A patch of oily side chains, with exposed backbone and an arginine along one edge, poses a mixed chemical problem: a binder must cover the nonpolar surface without leaving polar groups stranded. The site here is such a patch on the ribosome association toxin RatA from Limnohabitans.

Target sequence: MFKRDFLKICSWLLALAYVCLSNAHAQSQDFNVKVDVAQQGAVFHTQASFYLPLNGCQAYKYITDYDVAKSIPGVIESTTTRIDARKARVERVMQERILMFPIKMHAVLEFTETPGQGTDFVQISGEAKSYKGAWRLETDANGTLFKYRAESEPDSVFPKAVIEYFIKNRVKSSFEAMAKAGAERAKQPC

Starting minibinder, 66 residues: NDMSDEEADALVREAETLPMPGFLLEGIKEAAQKVKDADPDEDDEEVKRDAKQAQIIVAPMKKENQ

Predicted structure:
Amino acid sequence: MFKRDFLKICSWLLALAYVCLSNAHAQSQDFNVKVDVAQQGAVFHTQASFYLPLNGCQAYKYITDYDVAKSIPGVIESTTTRIDARKARVERVMQERILMFPIKMHAVLEFTETPGQGTDFVQISGEAKSYKGAWRLETDANGTLFKYRAESEPDSVFPKAVIEYFIKNRVKSSFEAMAKAGAERAKQPC
Amino acid sequence: NDMSDEEADALVREAETLPMPGFLLEGIKEAAQKVKDADPDEDDEEVKRDAKQAQIIVAPMKKENQ
Repeated sequence: MFKRDFLKICSWLLALAYVCLSNAHAQSQDFNVKVDVAQQGAVFHTQASFYLPLNGCQAYKYITDYDVAKSIPGVIESTTTRIDARKARVERVMQERILMFPIKMHAVLEFTETPGQGTDFVQISGEAKSYKGAWRLETDANGTLFKYRAESEPDSVFPKAVIEYFIKNRVKSSFEAMAKAGAERAKQPC
Repeated sequence: NDMSDEEADALVREAETLPMPGFLLEGIKEAAQKVKDADPDEDDEEVKRDAKQAQIIVAPMKKENQ
């Protein structure tokens, strides 16, 4: 009884002090994550951007670290195979459950890298009828703007309005997580 | 907060007016029934997740149908 009450008091005081200091500074970050999804026929066009306090070298190293996808909820496997100095293949398995329906998606994406500038990718196999896109980096004195665009034609029994909503929300949440993790790369010299 | 029983019933009635596949409507009905069957004092993550997903599905269908 006495030991438990004493530990609760001490732990509470320590936790409060830590939270106050952390919240005052660490929670002010805003990466301006923007996402737009538009449907054109059977094809969904996605555009997104976010801004990180990274120089061009740090930004390029981050966007070519494809293993970051393993930290995104729903990604259960991500395996990168280097093809050559400019090209990588990323095999990705995603699993989601929508209501009572398990949905497992497998894709192999091929990334072509343009050093310091970005990547282009295309699905070479997978569940979508087509999926391709690009990353572009725009660096200034204070940081780097990460720009994403993609075109996808899903092969799904879900209504298109539902698909559009899931794409927008998946991209938004993924890029918020990616931006938060990427901001930590400012601590790593390039 | 969490979805109430009345909110669950309203979601199903709304979904029944929308042009969605039968399997999807059945999934929404199951999610809504889980809300109604749950003890309101219990914190069931699966019930909350399914209810949220049902709301996410119905909202876009309303926009498309308008």

Every structure and effect below is computed from a model, so each is plausible but unconfirmed by experiment.

One side of the target site runs from R97 to F101. The other comprises the loop residues V157, F158 and P159 and a helix bearing A161, V162, Y165 and F166. The binder meets them mainly with its second and third helices. Each variant is made from and compared with the reference, the best design so far, beginning with the starting sequence.

What does E30I + I57M do? It is predicted to weaken binding. Binder I30 lies against target M100, as the glutamate did. In helix 3, M57 keeps the isoleucine's contacts with target L99 and F166 but loses V162. A flexible, unbranched chain may fill this space less well, though the two substitutions cannot be judged separately.

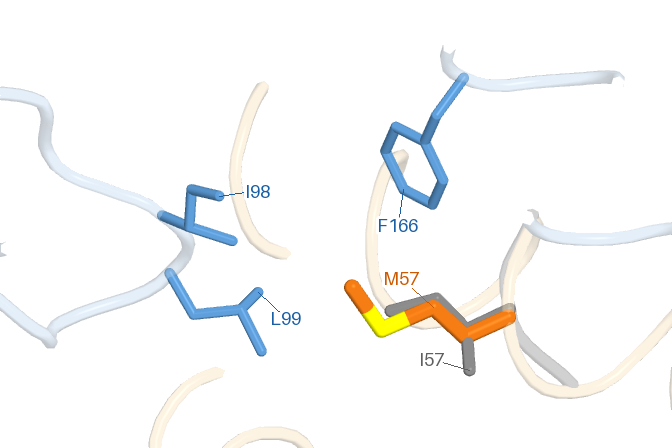
I57M beside target I98, L99 and F166, with the old side chain gray, the new one orange and target residues blue. Only one of the repeated predictions is pictured each time, with dashes for its possible hydrogen bonds; the discussion ignores those that don't recur across predictions.

How does G27S + E64D fare? The predicted effect is negative. In the reference, binder G27 grazes target L99, M100 and F101, while E64 rests on target A161. The variant cannot be placed reliably, so its contacts are unknown. One possibility is that a serine hydroxyl is unwelcome among such nonpolar neighbors.

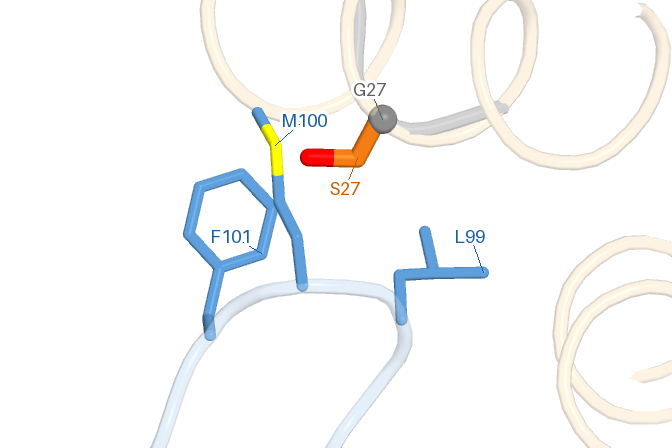
G27S with target L99, M100 and F101.

What follows from E30K + M61Q? The pair is expected to hurt. Binder position 30 still meets target M100. In helix 3, however, M61 lay against target P159 and V162, whereas Q61 only brushes P159. Trading a thioether for a polar amide probably sacrifices hydrophobic packing, although the charge reversal at 30 may also contribute.

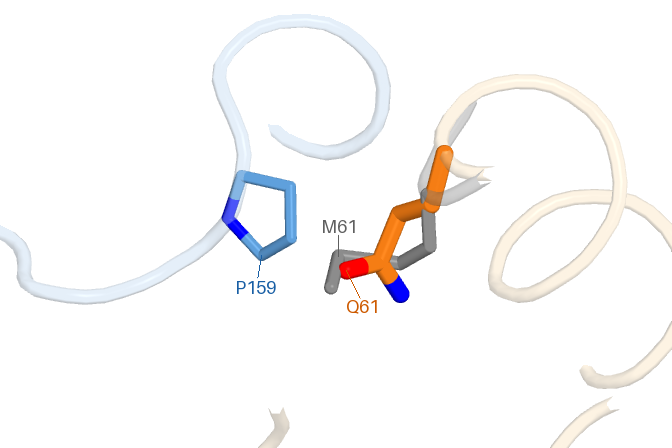
M61Q next to target P159.

What happens when Q53Y + I56W puts aromatic rings on helix 3? This is predicted to impair binding. Binder Q53 hydrogen-bonds to the backbone of target R97 and L99, and I56 sits against target Y165 and F166. No dependable arrangement emerges for the variant. Tyrosine cannot reproduce an amide's bonding geometry and tryptophan needs extra room, so either could be responsible.

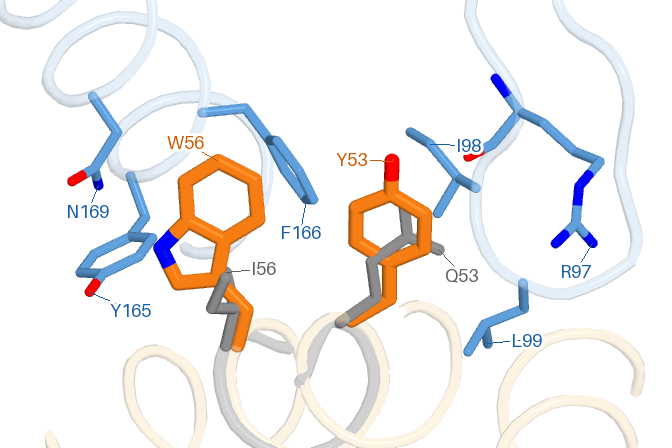
Q53Y + I56W with target R97, I98, L99, Y165 and F166.

What is the effect of D50L + K52E? It is predicted to improve binding, and the variant becomes the reference. Binder D50 held a carboxylate against target L99; leucine offers a nonpolar surface and reaches M100 too. Nearby, binder R49 gains hydrogen bonds to the backbone of target R97 and L99. Position 52 has no lasting contact in either form, so leucine is the likelier, though unproven, cause.

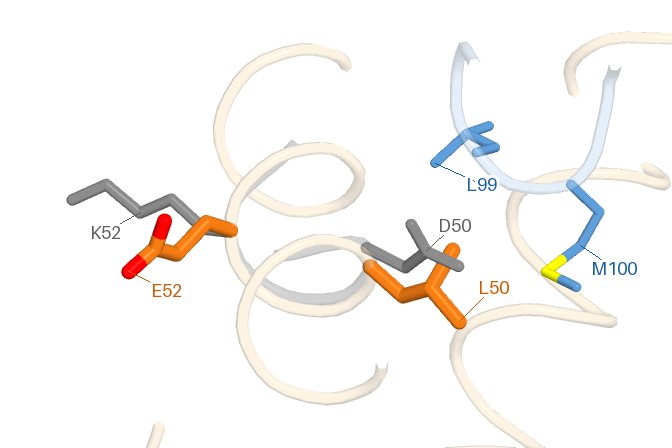
D50L + K52E with target L99 and M100.

What about P21V, in the loop before helix 2? It is expected to hurt a great deal. Binder P21 only skims target V157 in the reference, and the valine variant has no trustworthy placement. So light a contact does not explain the loss. Proline's rigid ring may instead hold the loop in a useful shape.

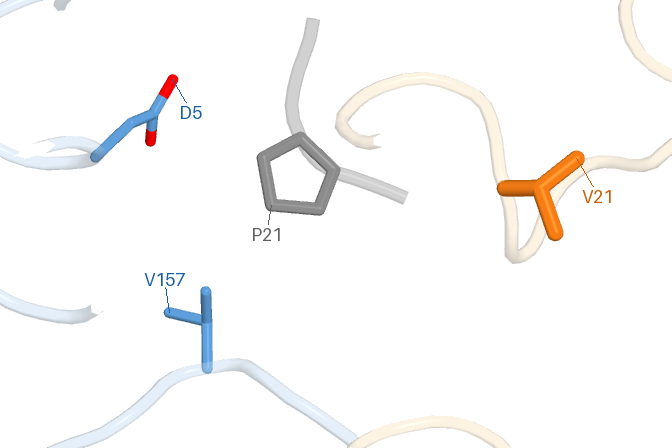
P21V with target D5 and V157.

How does G27A + E52K compare? The predicted effect is positive, and this variant is the new reference, with the original lysine back at 52. That position still makes no steady contact. In helix 2, A27 settles against target L99 and F101, which glycine scarcely reached, and binder I56 picks up target F166. A methyl group plausibly fills a small nonpolar gap without the hydroxyl that serine brings.

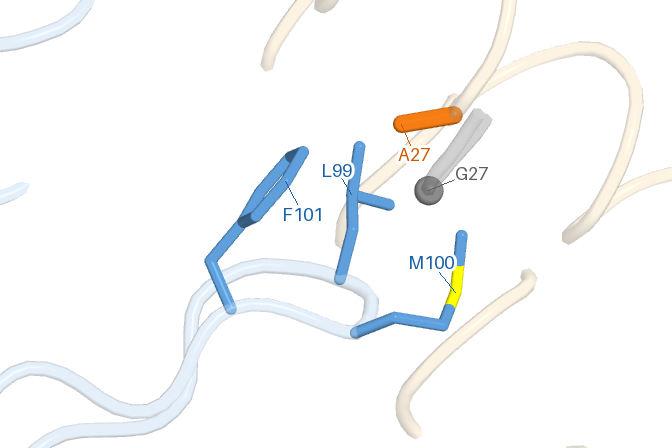
G27A beside target L99, M100 and F101.

What comes of E30K + M61E? It is predicted to weaken binding sharply. In the reference, binder E30 touches target M100, and M61 covers target P159 and V162. The variant's position is too uncertain to read contacts from. A charge at 61 would be costly to bury on that surface, which fits the milder setback with neutral glutamine, though the reference has since changed.

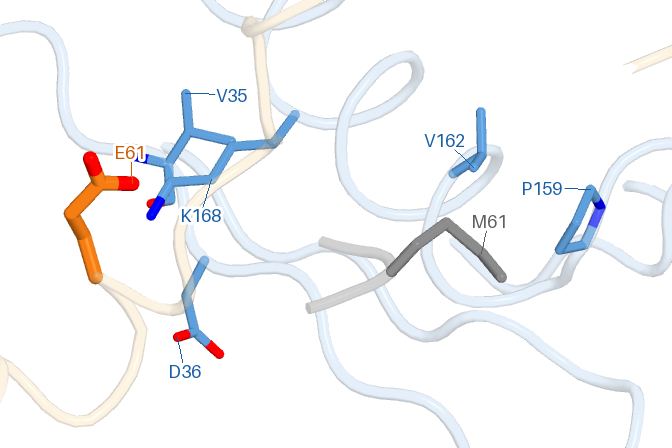
M61E with target residues including P159, V162 and K168.

What does P60L do in helix 3? It is predicted to strengthen binding greatly and is carried into the reference. Leucine meets the same target residues as proline, A161 and Y165, while binder I56 loses target F166 and binder M61 loses target V162. The contacts alone therefore do not explain the gain. Proline lacks the backbone NH that a helix uses, so leucine may steady the helix while fitting the same surface more snugly.

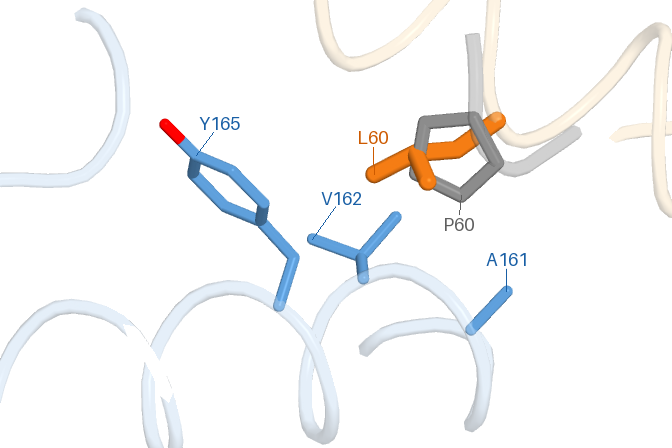
P60L beside target A161, V162 and Y165.

And the isomer swap I56L? It is predicted to leave binding about the same, so the reference keeps isoleucine. Both side chains lean on target Y165, suggesting that this contact cares little where the hydrocarbon branches.

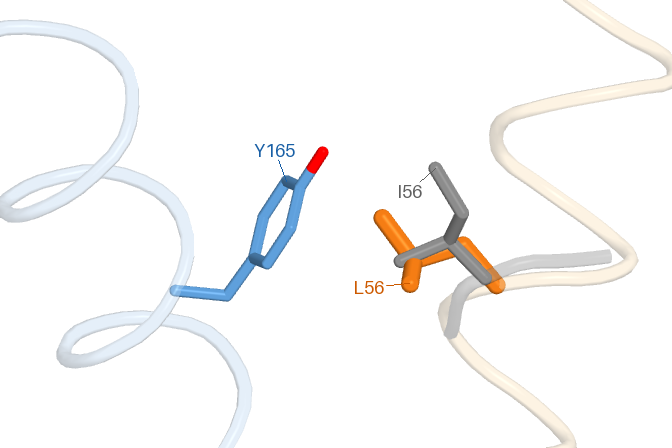
I56L next to target Y165.

Where does R49L + I56S lead? The predicted effect is strongly negative. Binder R49 lay along target R97 and bonded to the backbone of R97 and L99; leucine has no side-chain donor and hardly reaches R97. Binder L60 also loses target A161. A new hydrogen bond from S56 to target Y165 and a contact between binder L50 and target M100 apparently fail to compensate.

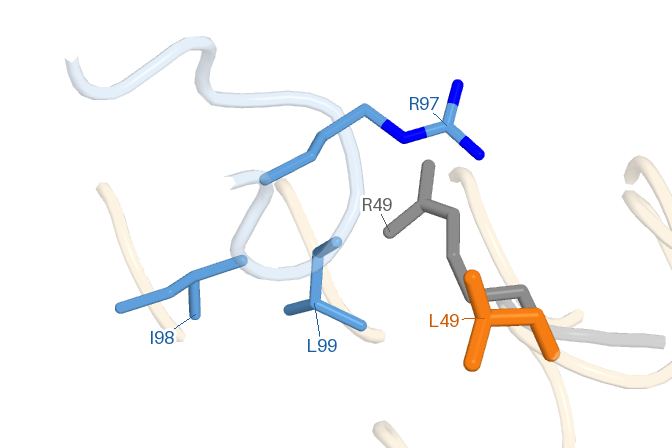
R49L with target R97, I98 and L99.

How does L24Q affect the design? It is predicted to impair binding severely. From helix 2, binder L24 spans target F158 and P159, but glutamine retains only P159. Although binder L60 gains target V162, this single substitution suggests that nonpolar cover for the F158 ring matters considerably.

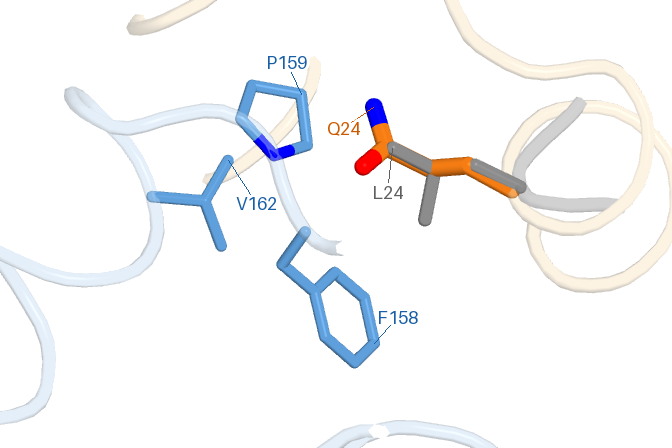
L24Q beside target F158, P159 and V162.

What results from L50D + N65Q? The pair is expected to hurt. Binder position 65 has no stable contact before or after. D50 still adjoins target L99, but binder R49 loses its hydrogen bond to that residue's backbone. This partly reverses what accompanied D50L and suggests that leucine both suits the oily surface and helps position its neighbor.

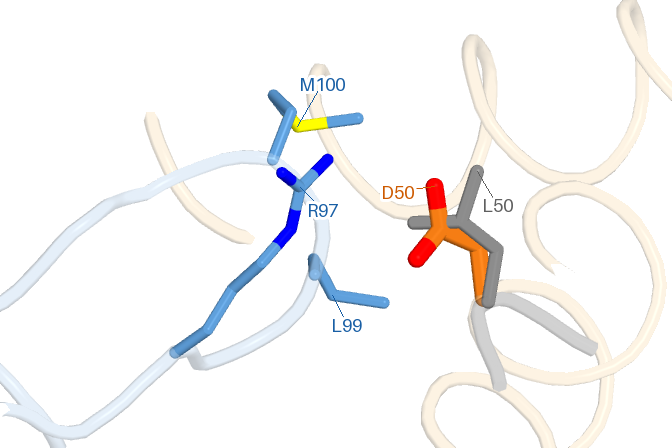
L50D with target R97, L99 and M100.

How does I28M + Q53F turn out? It is predicted to weaken binding markedly. Binder F53 keeps glutamine's packing against target L99 and F166, but loses I98 and the backbone hydrogen bonds. Binder M28 meets target L99 more fully than isoleucine did, and L60 gains target V162. Added nonpolar contact seems a poor exchange for leaving backbone groups without their partner.

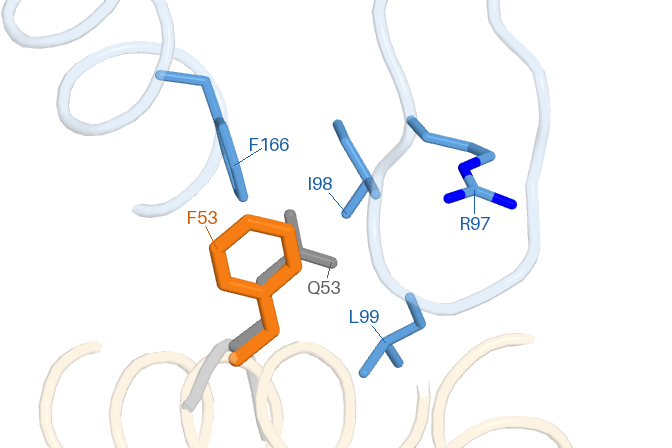
Q53F among target R97, I98, L99 and F166.

What happens with R49S + L50D? The predicted effect is negative. Binder D50 stays against target L99 and forms a salt bridge with target R97, which binder E46 now also leans on. But the short S49 gives up all of arginine's contacts, and L60 loses target A161. Pairing with the target's charge appears insufficient to offset these losses.

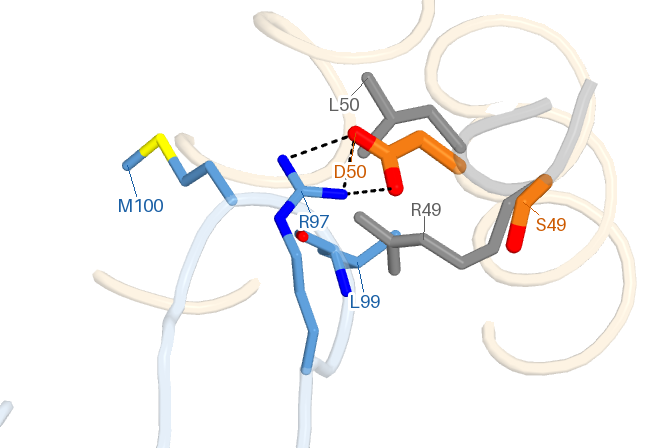
R49S + L50D with target R97, L99 and M100.

What does L24F + E30D bring to helix 2? It is predicted to impair binding. Binder F24 keeps target F158 and P159 and adds F101 and V162. D30 stays on target M100, which binder A27 now touches too. These broader contacts do not account for the outcome; the ring may crowd the site, or the shorter acid may fit less well.

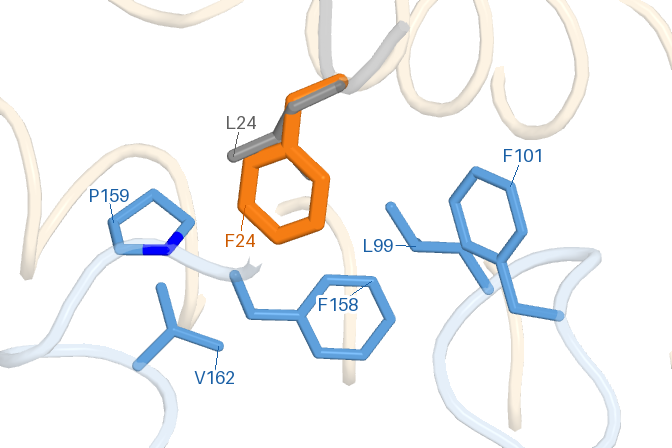
L24F among target L99, F101, F158, P159 and V162.

How does R49E + Q53R perform? It is expected to hurt badly. Binder E49 makes none of arginine's contacts. R53 retains a hydrogen bond to the backbone of target R97, but loses the one to L99, along with glutamine's packing on I98, L99 and F166. An arginine one helical turn along seems unable to replace the original pair.

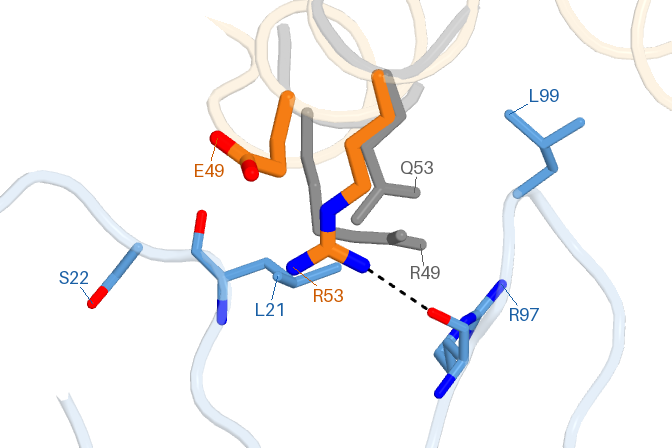
R49E + Q53R with target residues including R97 and L99.

And what of E30K + R49E? It is predicted to weaken binding. Binder K30 remains on target M100, joined by A27, while L60 loses target A161. E49 might seem a natural partner for target R97, yet it forms no steady contact. Arginine's reach and backbone bonds probably outweigh the repulsion between like charges, though E30K may share the blame.

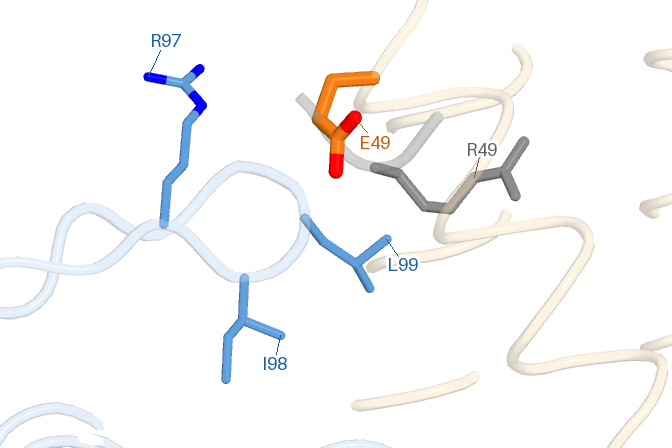
R49E beside target R97, I98 and L99.

The best design overall carries G27A + D50L + P60L. It is predicted to bind far better than the starting design, and its interface is modelled with confidence.

Final sequence: NDMSDEEADALVREAETLPMPGFLLEAIKEAAQKVKDADPDEDDEEVKRLAKQAQIIVALMKKENQ

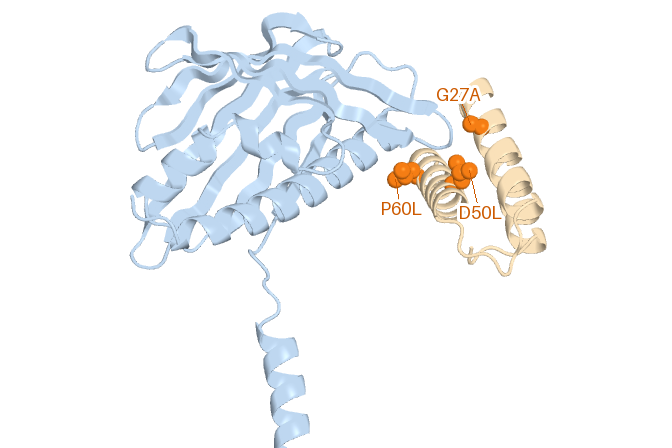
The whole final complex, with the target pale blue, the binder pale orange and the side chains changed from the start as orange spheres.

For this target, the predictions favor backbone hydrogen bonds flanked by well-fitted nonpolar side chains. Binder R49 and Q53 supply those bonds to target R97 and L99, with E46 forming a salt bridge to R97. Every variant replacing R49 or Q53 is expected to hurt, although each also carries a second substitution.

On helix 2, the favored arrangement has F23 against target F101, V157 and F158, leucine at 24 over F158 and P159, and a small alanine at 27 against L99 and F101. On helix 3, it has L50 and I57 on target L99, isoleucine or leucine at 56 on Y165, and M61 on P159. Leucine at 60, against target A161 and Y165, gives the clearest single predicted gain.

The predictions favor keeping proline in the binder's loop at 21 and replacing it in the helix at 60. Glutamate is the cautious choice at 30, where no substitution appears alone. They argue against polar or charged side chains at 24 and probably at 27, 50 and 61, and against giving up backbone hydrogen bonds for extra bulk or an apparent charge match.